Q: The target is the UPF0386 protein RHE_CH01859 from Rhizobium etli: MDISRTEQRILHLMAQGGRIEIIRDDNRKIENVSCFTRDGWLYPGVDLDLFRRLKRLKAIKSSGGQPYRITERGLRLVRSQLDNR

The starting design is a 71-residue minibinder: QSIEELFKELVNFEDAGFAFVLAVLQNRKKDFGKLEASLERIIASAGLSPEQSEEFRSLGKKIIEAARAQQ

Co-folded model of the target and the binder:
């Protein structure tokens, strides 16, 4: 399964120590999705649709609801794309 | 100008911009001379016009300055 270029970039950042944090509203609906680099810088371009795709791929997970970090499968997806260039 | 805002401008350079973001993140020893060298190496391989190369170089130097100031 191929991942989009944007998905690859975000997973690469997360492989370097980044994370995704979410904020939910009073109705448990996700209100905000933020991607932070290892150094704590907010990286632009991560929205709810991208976050959901990464979860669907099982490329990210959380322990206790947040933050979300890359999984072993996510690491393999990044390596697989580099190997298939 | 914050690093976050500068990263937004890097998006306009697609793969070259992202390569530099990674170089910044991988600069764990805070060797800014190596980071400047990485900037030039990326520019040399990016296939940019001379004008685009100057824009990218200017942006990259601003990012290096901002990263240095956060030490």
């Amino acid at each position: 399964m191929d991942i989009s270029r944007t998905e690859q970039r975000i997973l690469h950042l997360m492989a370097q120590g980044g994370r995704i944090e979410i904020i939910r509203d009073d109705n448990r609906k996700i209100e905000n999705v933020s991607c932070f680099t290892r150094d704590g810088w907010l990286y632009p371009g991560v929205d709810l649709d991208l976050f959901r795709r990464l979860k669907r791929l099982k490329a990210i997970k959380s322990s206790g609801g947040q933050p979300y970090r890359i999984t072993e499968r996510g690491l393999r997806l990044v390596r697989s794309q580099l190997d298939n260039r | 100008q914050s690093i976050e805002e500068l990263f937004k401008e890097l998006v306009n350079f697609e793969d070259a911009g992202f390569a530099f973001v990674l170089a910044v993140l991988q600069n764990r020893k805070k060797d800014f001379g190596k980071l400047e060298a990485s900037l030039e190496r990326i520019i040399a391989s990016a296939g940019l016009s001379p004008e685009q190369s100057e824009e990218f170089r200017s942006l990259g130097k601003k990012i290096i300055e901002a990263a240095r100031a956060q030490q």

Where do the two meet?

A: The site combines a helical stretch of the target, carrying R5, R9, H12, L13 and Q16, with a loop from T37 to P44. The binder's helix 2 lies across both, while helices 1 and 4 meet the loop around target W41. All structures and effects on binding here are computational predictions, not measurements.

Q: Binder L22, in helix 2, rests against target H12. What does L22->E do?

A: The design ranks lower, so the starting design remains the parent sequence. The mutant has no reliable pose, but a charged carboxylate is probably a poor substitute for leucine's nonpolar contact with the histidine ring.

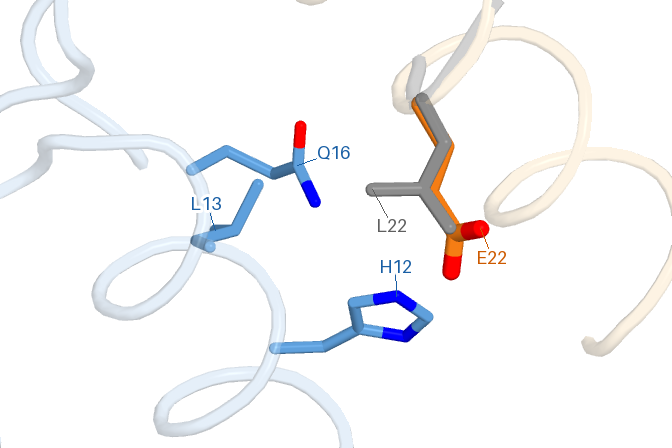
L22->E is overlaid on the parent's pose near target H12, L13 and Q16, with the old side chain gray, the new one orange and target residues blue. Each close-up shows one of several predicted models, with close polar atoms joined by dashes; the text counts only contacts that most of the models share.

Q: One turn away, binder F18 touches target R9, H12, L13 and Y43. What about F18->D?

A: That is predicted to weaken binding, and the binder can no longer be placed with confidence. Aspartate could in principle pair with target R9, but it likely cannot replace a ring's broad contact with leucine and tyrosine.

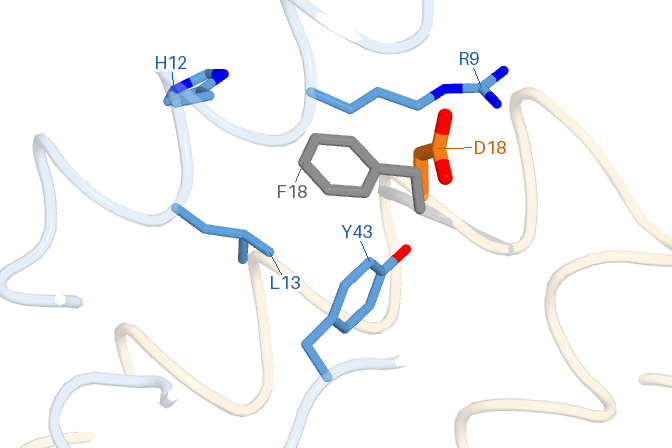
F18->D is overlaid on the parent's pose among target R9, H12, L13 and Y43.

Q: D15, also in the binder's helix 2, forms salt bridges with target R5 and R9. How does D15->Q fare?

A: It is a poorer predicted binder, with an uncertain pose. Glutamine is polar but neutral, which suggests that the two arginines favor a negative charge here.

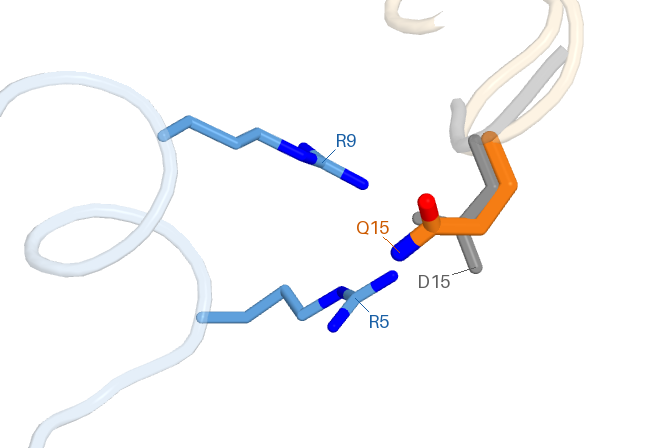
D15->Q is overlaid on the parent's pose beside target R5 and R9.

Q: Binder E14 sits in a loop and just grazes target R9. What happens with E14->D?

A: The ranking is about the same, and the mutation is not kept. The shorter acid does form a salt bridge with R9, but perhaps adds little because binder D15 already pairs with that arginine.

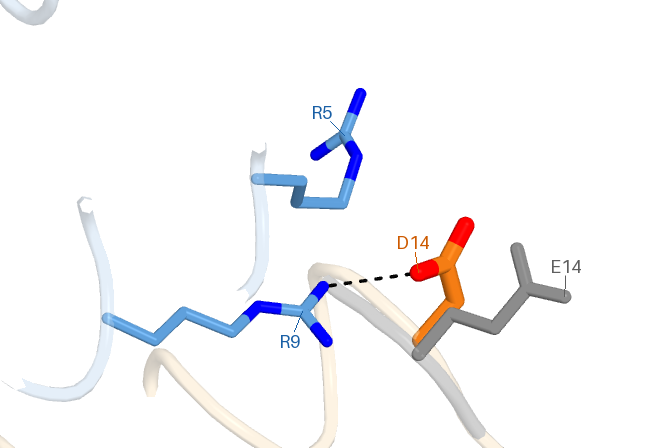
E14->D is shown with target R5 and R9.

Q: Q26, in the binder's helix 2, has only a glancing contact with target Q16. And Q26->R?

A: This design ranks higher and becomes the parent sequence. Arginine also only brushes Q16, and binder F18 loses its contact with target L13, so the contacts do not explain the gain.

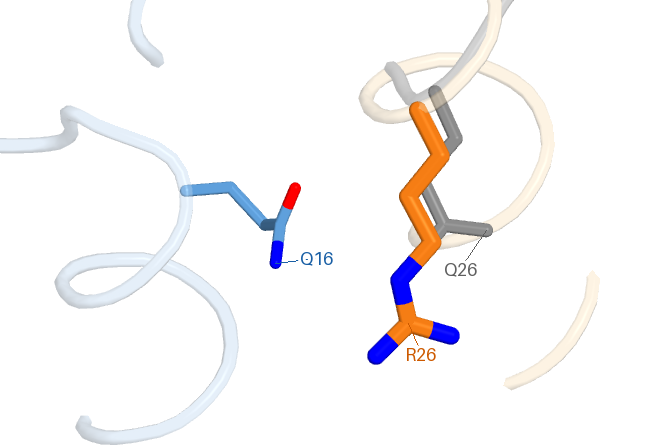
Q26->R is shown beside target Q16.

Q: Back at binder L22, against target H12, what does L22->F do?

A: It is expected to hurt badly, and leucine stays. No dependable pose emerges. With both glutamate and phenylalanine ranking below leucine, the position seems to favor a nonpolar side chain of moderate size.

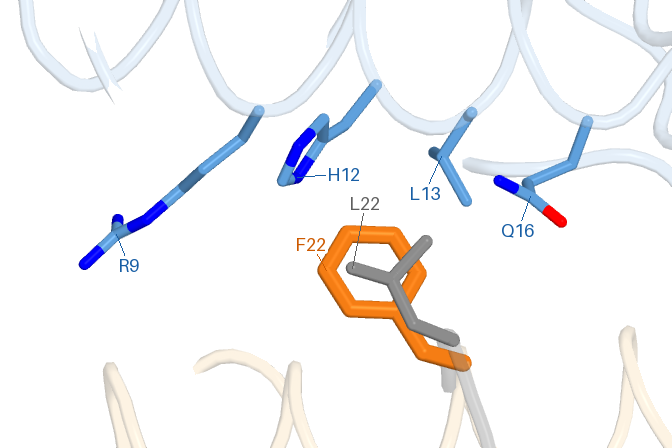
L22->F is shown with target R9, H12, L13 and Q16.

Q: Binder L25, in helix 2, lies against target Q16 and T37, and its backbone hydrogen-bonds to target R38. What about L25->A?

A: The design ranks far higher, so A25 joins R26 in the parent sequence. Alanine keeps the backbone hydrogen bond and gives up the side-chain contacts, while binder F18 and V21 both gain contact with target L13. Removing bulk may let helix 2 settle more closely against the target.

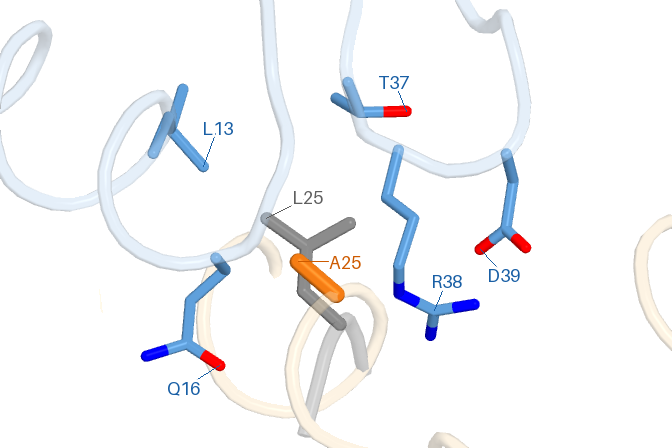
L25->A is shown with target L13, Q16, T37, R38 and D39.

Q: In this parent, binder F18 contacts target R9, L13 and Y43. How does F18->W compare?

A: It makes a much poorer predicted binder. Tryptophan touches the same residues, so the contacts alone do not account for the drop. Its larger double ring may fit the space less well.

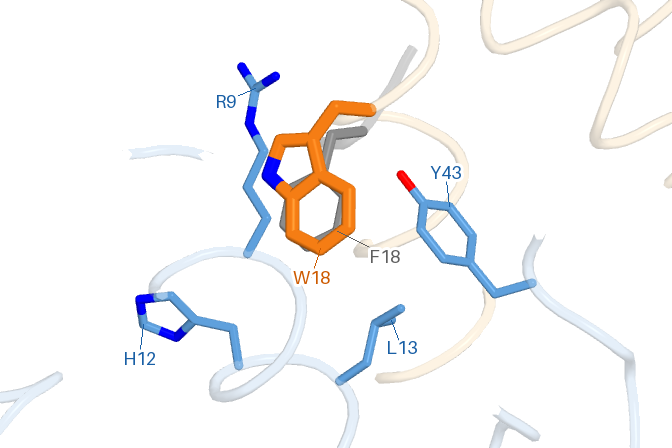
F18->W is shown among target R9, H12, L13 and Y43.

Q: In the binder's helix 1, E4 leans on target L42. What is the effect of E4->V?

A: Binding is predicted to weaken, and E4 stays. Valine still touches L42, leaving no clear cause at the interface. One possibility is that valine, which branches at its beta carbon, suits this helix less well than glutamate.

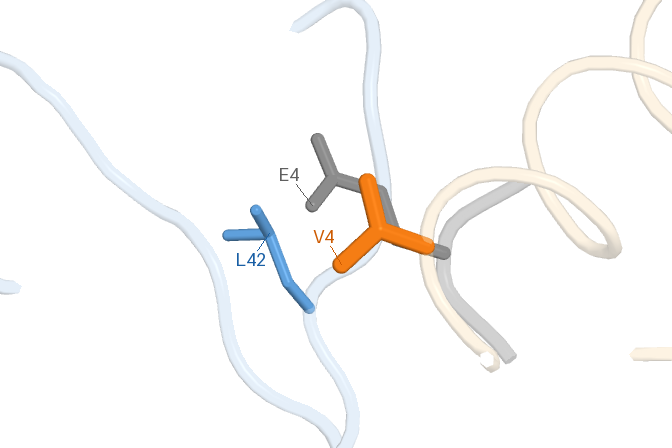
E4->V is shown next to target L42.

Q: What if binder F18, against target R9, L13 and Y43, gains a hydroxyl through F18->Y?

A: That design ranks far lower and has no trustworthy pose. The hydroxyl lengthens the side chain and needs a hydrogen-bond partner, and either could be costly in a snug, largely nonpolar spot.

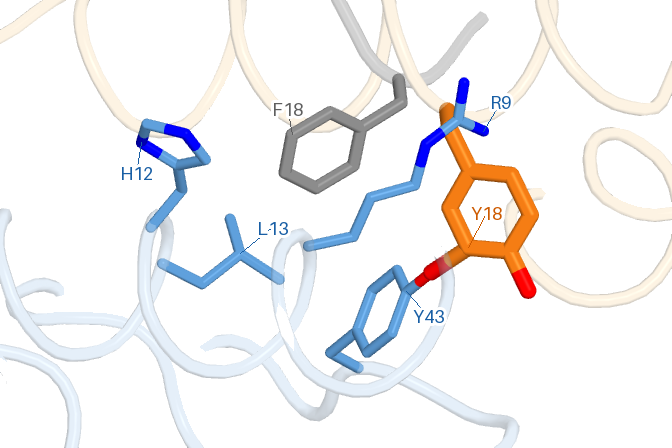
F18->Y is shown among target R9, H12, L13 and Y43.

Q: Binder R26 now rests against target Q16. What does R26->T do?

A: It is predicted to weaken binding greatly, and the binder's placement becomes uncertain. Glutamine and arginine are both long and comfortable in helices. Short, beta-branched threonine may fail to reach Q16, or may disturb the end of helix 2.

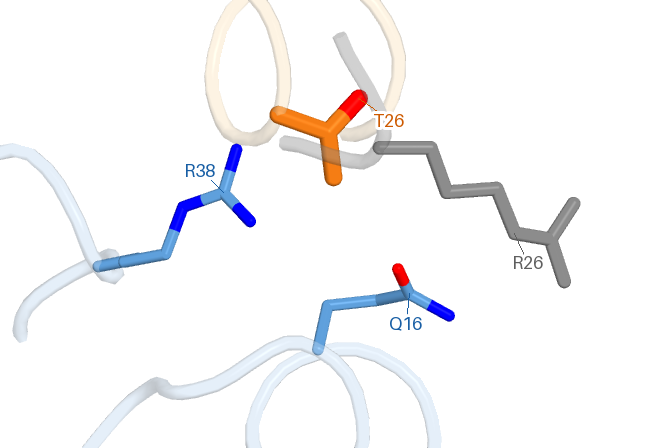
R26->T is shown with target Q16 and R38.

Q: Binder R28, in the following loop, hydrogen-bonds to the side chain and backbone of target Q16. It also lies against target R38, close to that like charge. How does R28->T fare?

A: The mutation is expected to hurt a great deal. Threonine still touches R38, but the hydrogen bonds to Q16 disappear, as does the contact between binder V21 and target L13. Those interactions apparently outweigh any relief from charge repulsion.

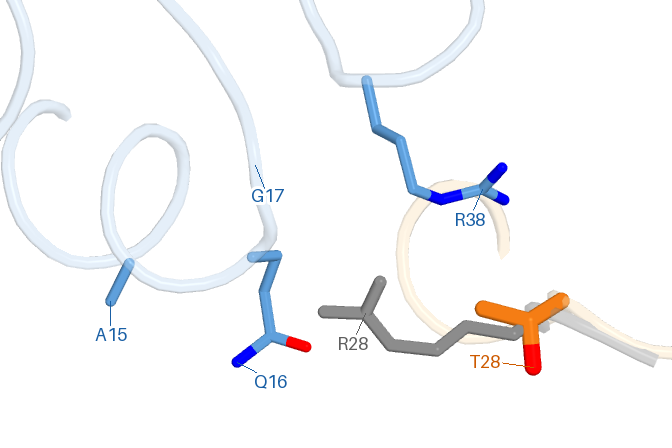
R28->T is shown with target A15, Q16, G17 and R38.

Q: Over in the binder's helix 4, A67 touches target W41. What about A67->V?

A: This is a better predicted binder, and V67 is carried forward with A25 and R26. Valine keeps the contact with W41, which binder E4 now also touches, while binder F7 loses its contact with target Y43. The extra methyl groups probably cover the tryptophan ring more fully.

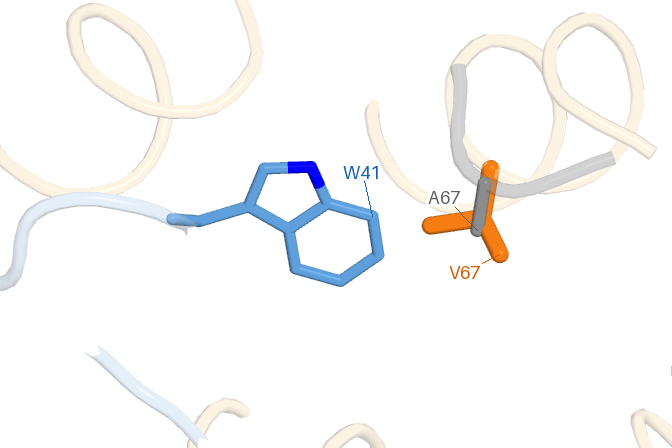
A67->V is shown beside target W41.

Q: Binder N27, a loop residue, scarcely reaches target R38. What happens with N27->D?

A: Predicted binding is essentially unchanged, so the parent sequence keeps N27. Aspartate likewise only skims R38, and is presumably not placed to form a salt bridge.

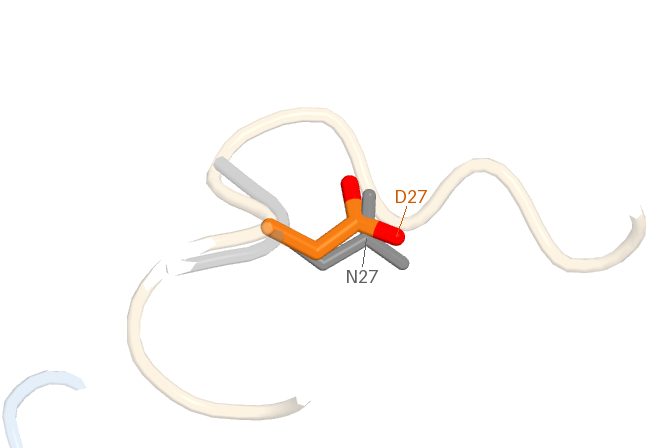
N27->D is shown with no target residue close enough to be drawn.

Q: Binder F18 now contacts target R9, H12, L13 and Y43. How does F18->I do?

A: It ranks far below the parent, with no reliable pose. Isoleucine is hydrophobic too, so the result suggests that the flat shape and reach of the ring matter.

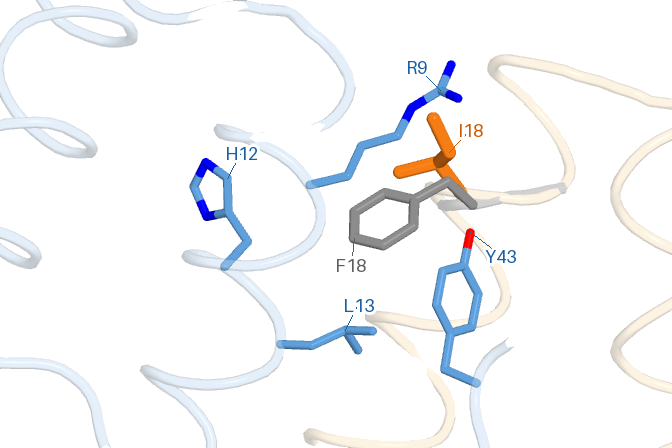
F18->I is overlaid on the parent's pose among target R9, H12, L13 and Y43.

Q: Binder D15 still pairs with target R5 and R9. What does D15->M do?

A: Much weaker binding is predicted. Both salt bridges vanish, and methionine makes only faint contact with R9. As with glutamine, losing the negative charge is the likely cause.

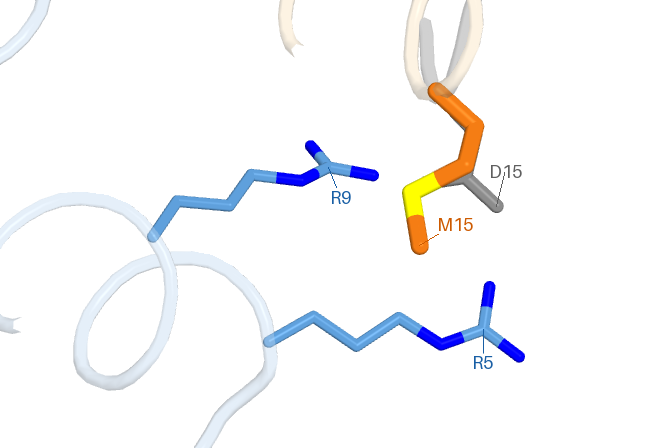
D15->M is shown with target R5 and R9.

Q: Binder V67 sits against target W41. What about V67->L?

A: The design ranks far lower and cannot be positioned confidently, so valine stays. Since valine outranks both alanine and leucine, there seems to be room beside W41 for a compact branched group but not a longer one.

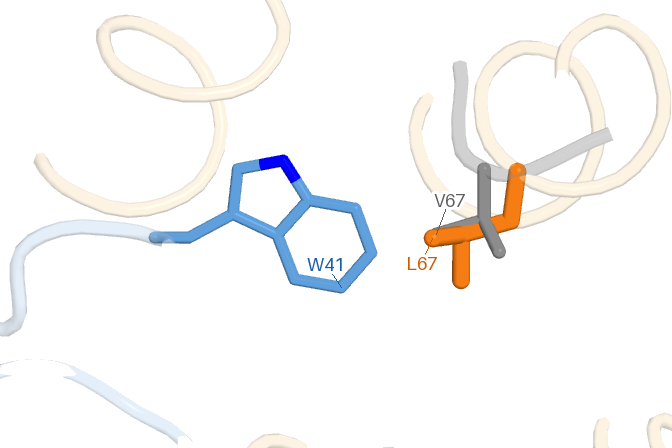
V67->L is shown beside target W41.

Q: E54, in the binder's helix 4, has no consistent contact with the target. How does E54->S compare?

A: It ranks about level with the parent and is not adopted. Serine makes no lasting contact either, as expected for a position away from the interface.

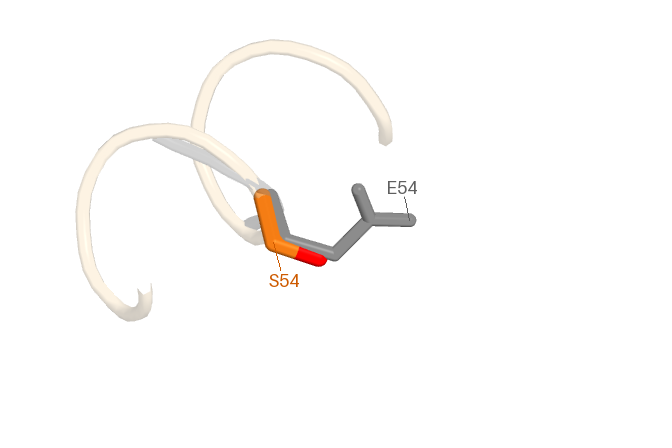
E54->S is shown with no target residue near enough to be drawn.

Q: And F18->V, at the binder position touching target R9, H12, L13 and Y43?

A: It is a far poorer predicted binder, with no settled pose. Valine is probably too short to span those residues. Smaller, larger and more polar replacements all rank lower, which points to a close fit around phenylalanine.

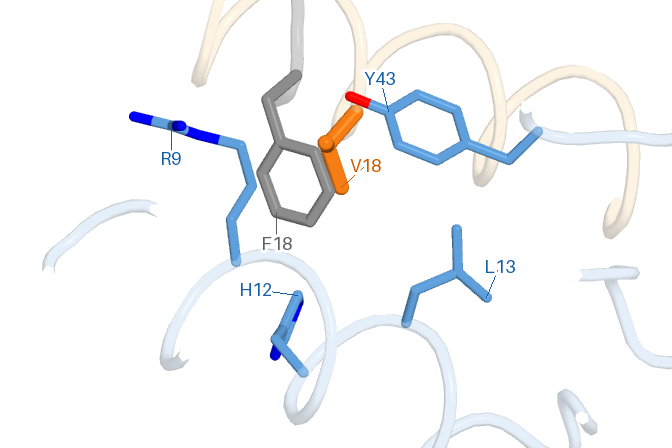
F18->V is overlaid on the parent's pose among target R9, H12, L13 and Y43.

Q: Which design comes out best overall?

A: The one carrying L25->A, Q26->R and A67->V. It ranks far higher than the starting design, and its interface is predicted with confidence.

Its sequence is: QSIEELFKELVNFEDAGFAFVLAVARNRKKDFGKLEASLERIIASAGLSPEQSEEFRSLGKKIIEAVRAQQ

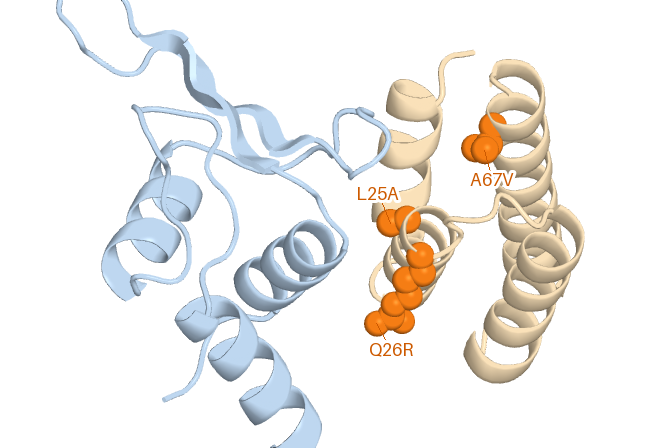
The final complex shows the target in pale blue and the binder in pale orange, with the side chains changed by L25->A, Q26->R and A67->V as orange spheres.

Q: What does this target want from a binder?

A: Along the binder's helix 2, the predictions favor a negative charge at 15 to pair with target R5 and R9, and phenylalanine at 18 to fit among target R9, H12, L13 and Y43. Binder V21 and L22 extend that nonpolar patch over target L13. At 25, alanine is favored over leucine and keeps the backbone hydrogen bond to target R38. Arginine is favored at 26, against target Q16, and at 28, despite the like charge of target R38 nearby. Binder K30 also forms a salt bridge with target D39 in the final model, though no mutation tests it.

The other center is target W41, surrounded by binder I3, E4, F7, V24 and V67, with a hydrogen bond from binder Q70. Here the predictions favor compact valine at 67, and glutamate over valine at 4.

They argue against neutral residues at 15, any of the tested replacements for F18, an acid or a bulky ring at 22, threonine at 26 or 28, and leucine at 67. Changing or adding an acid at the rim, at 14 or 27, brings no predicted gain.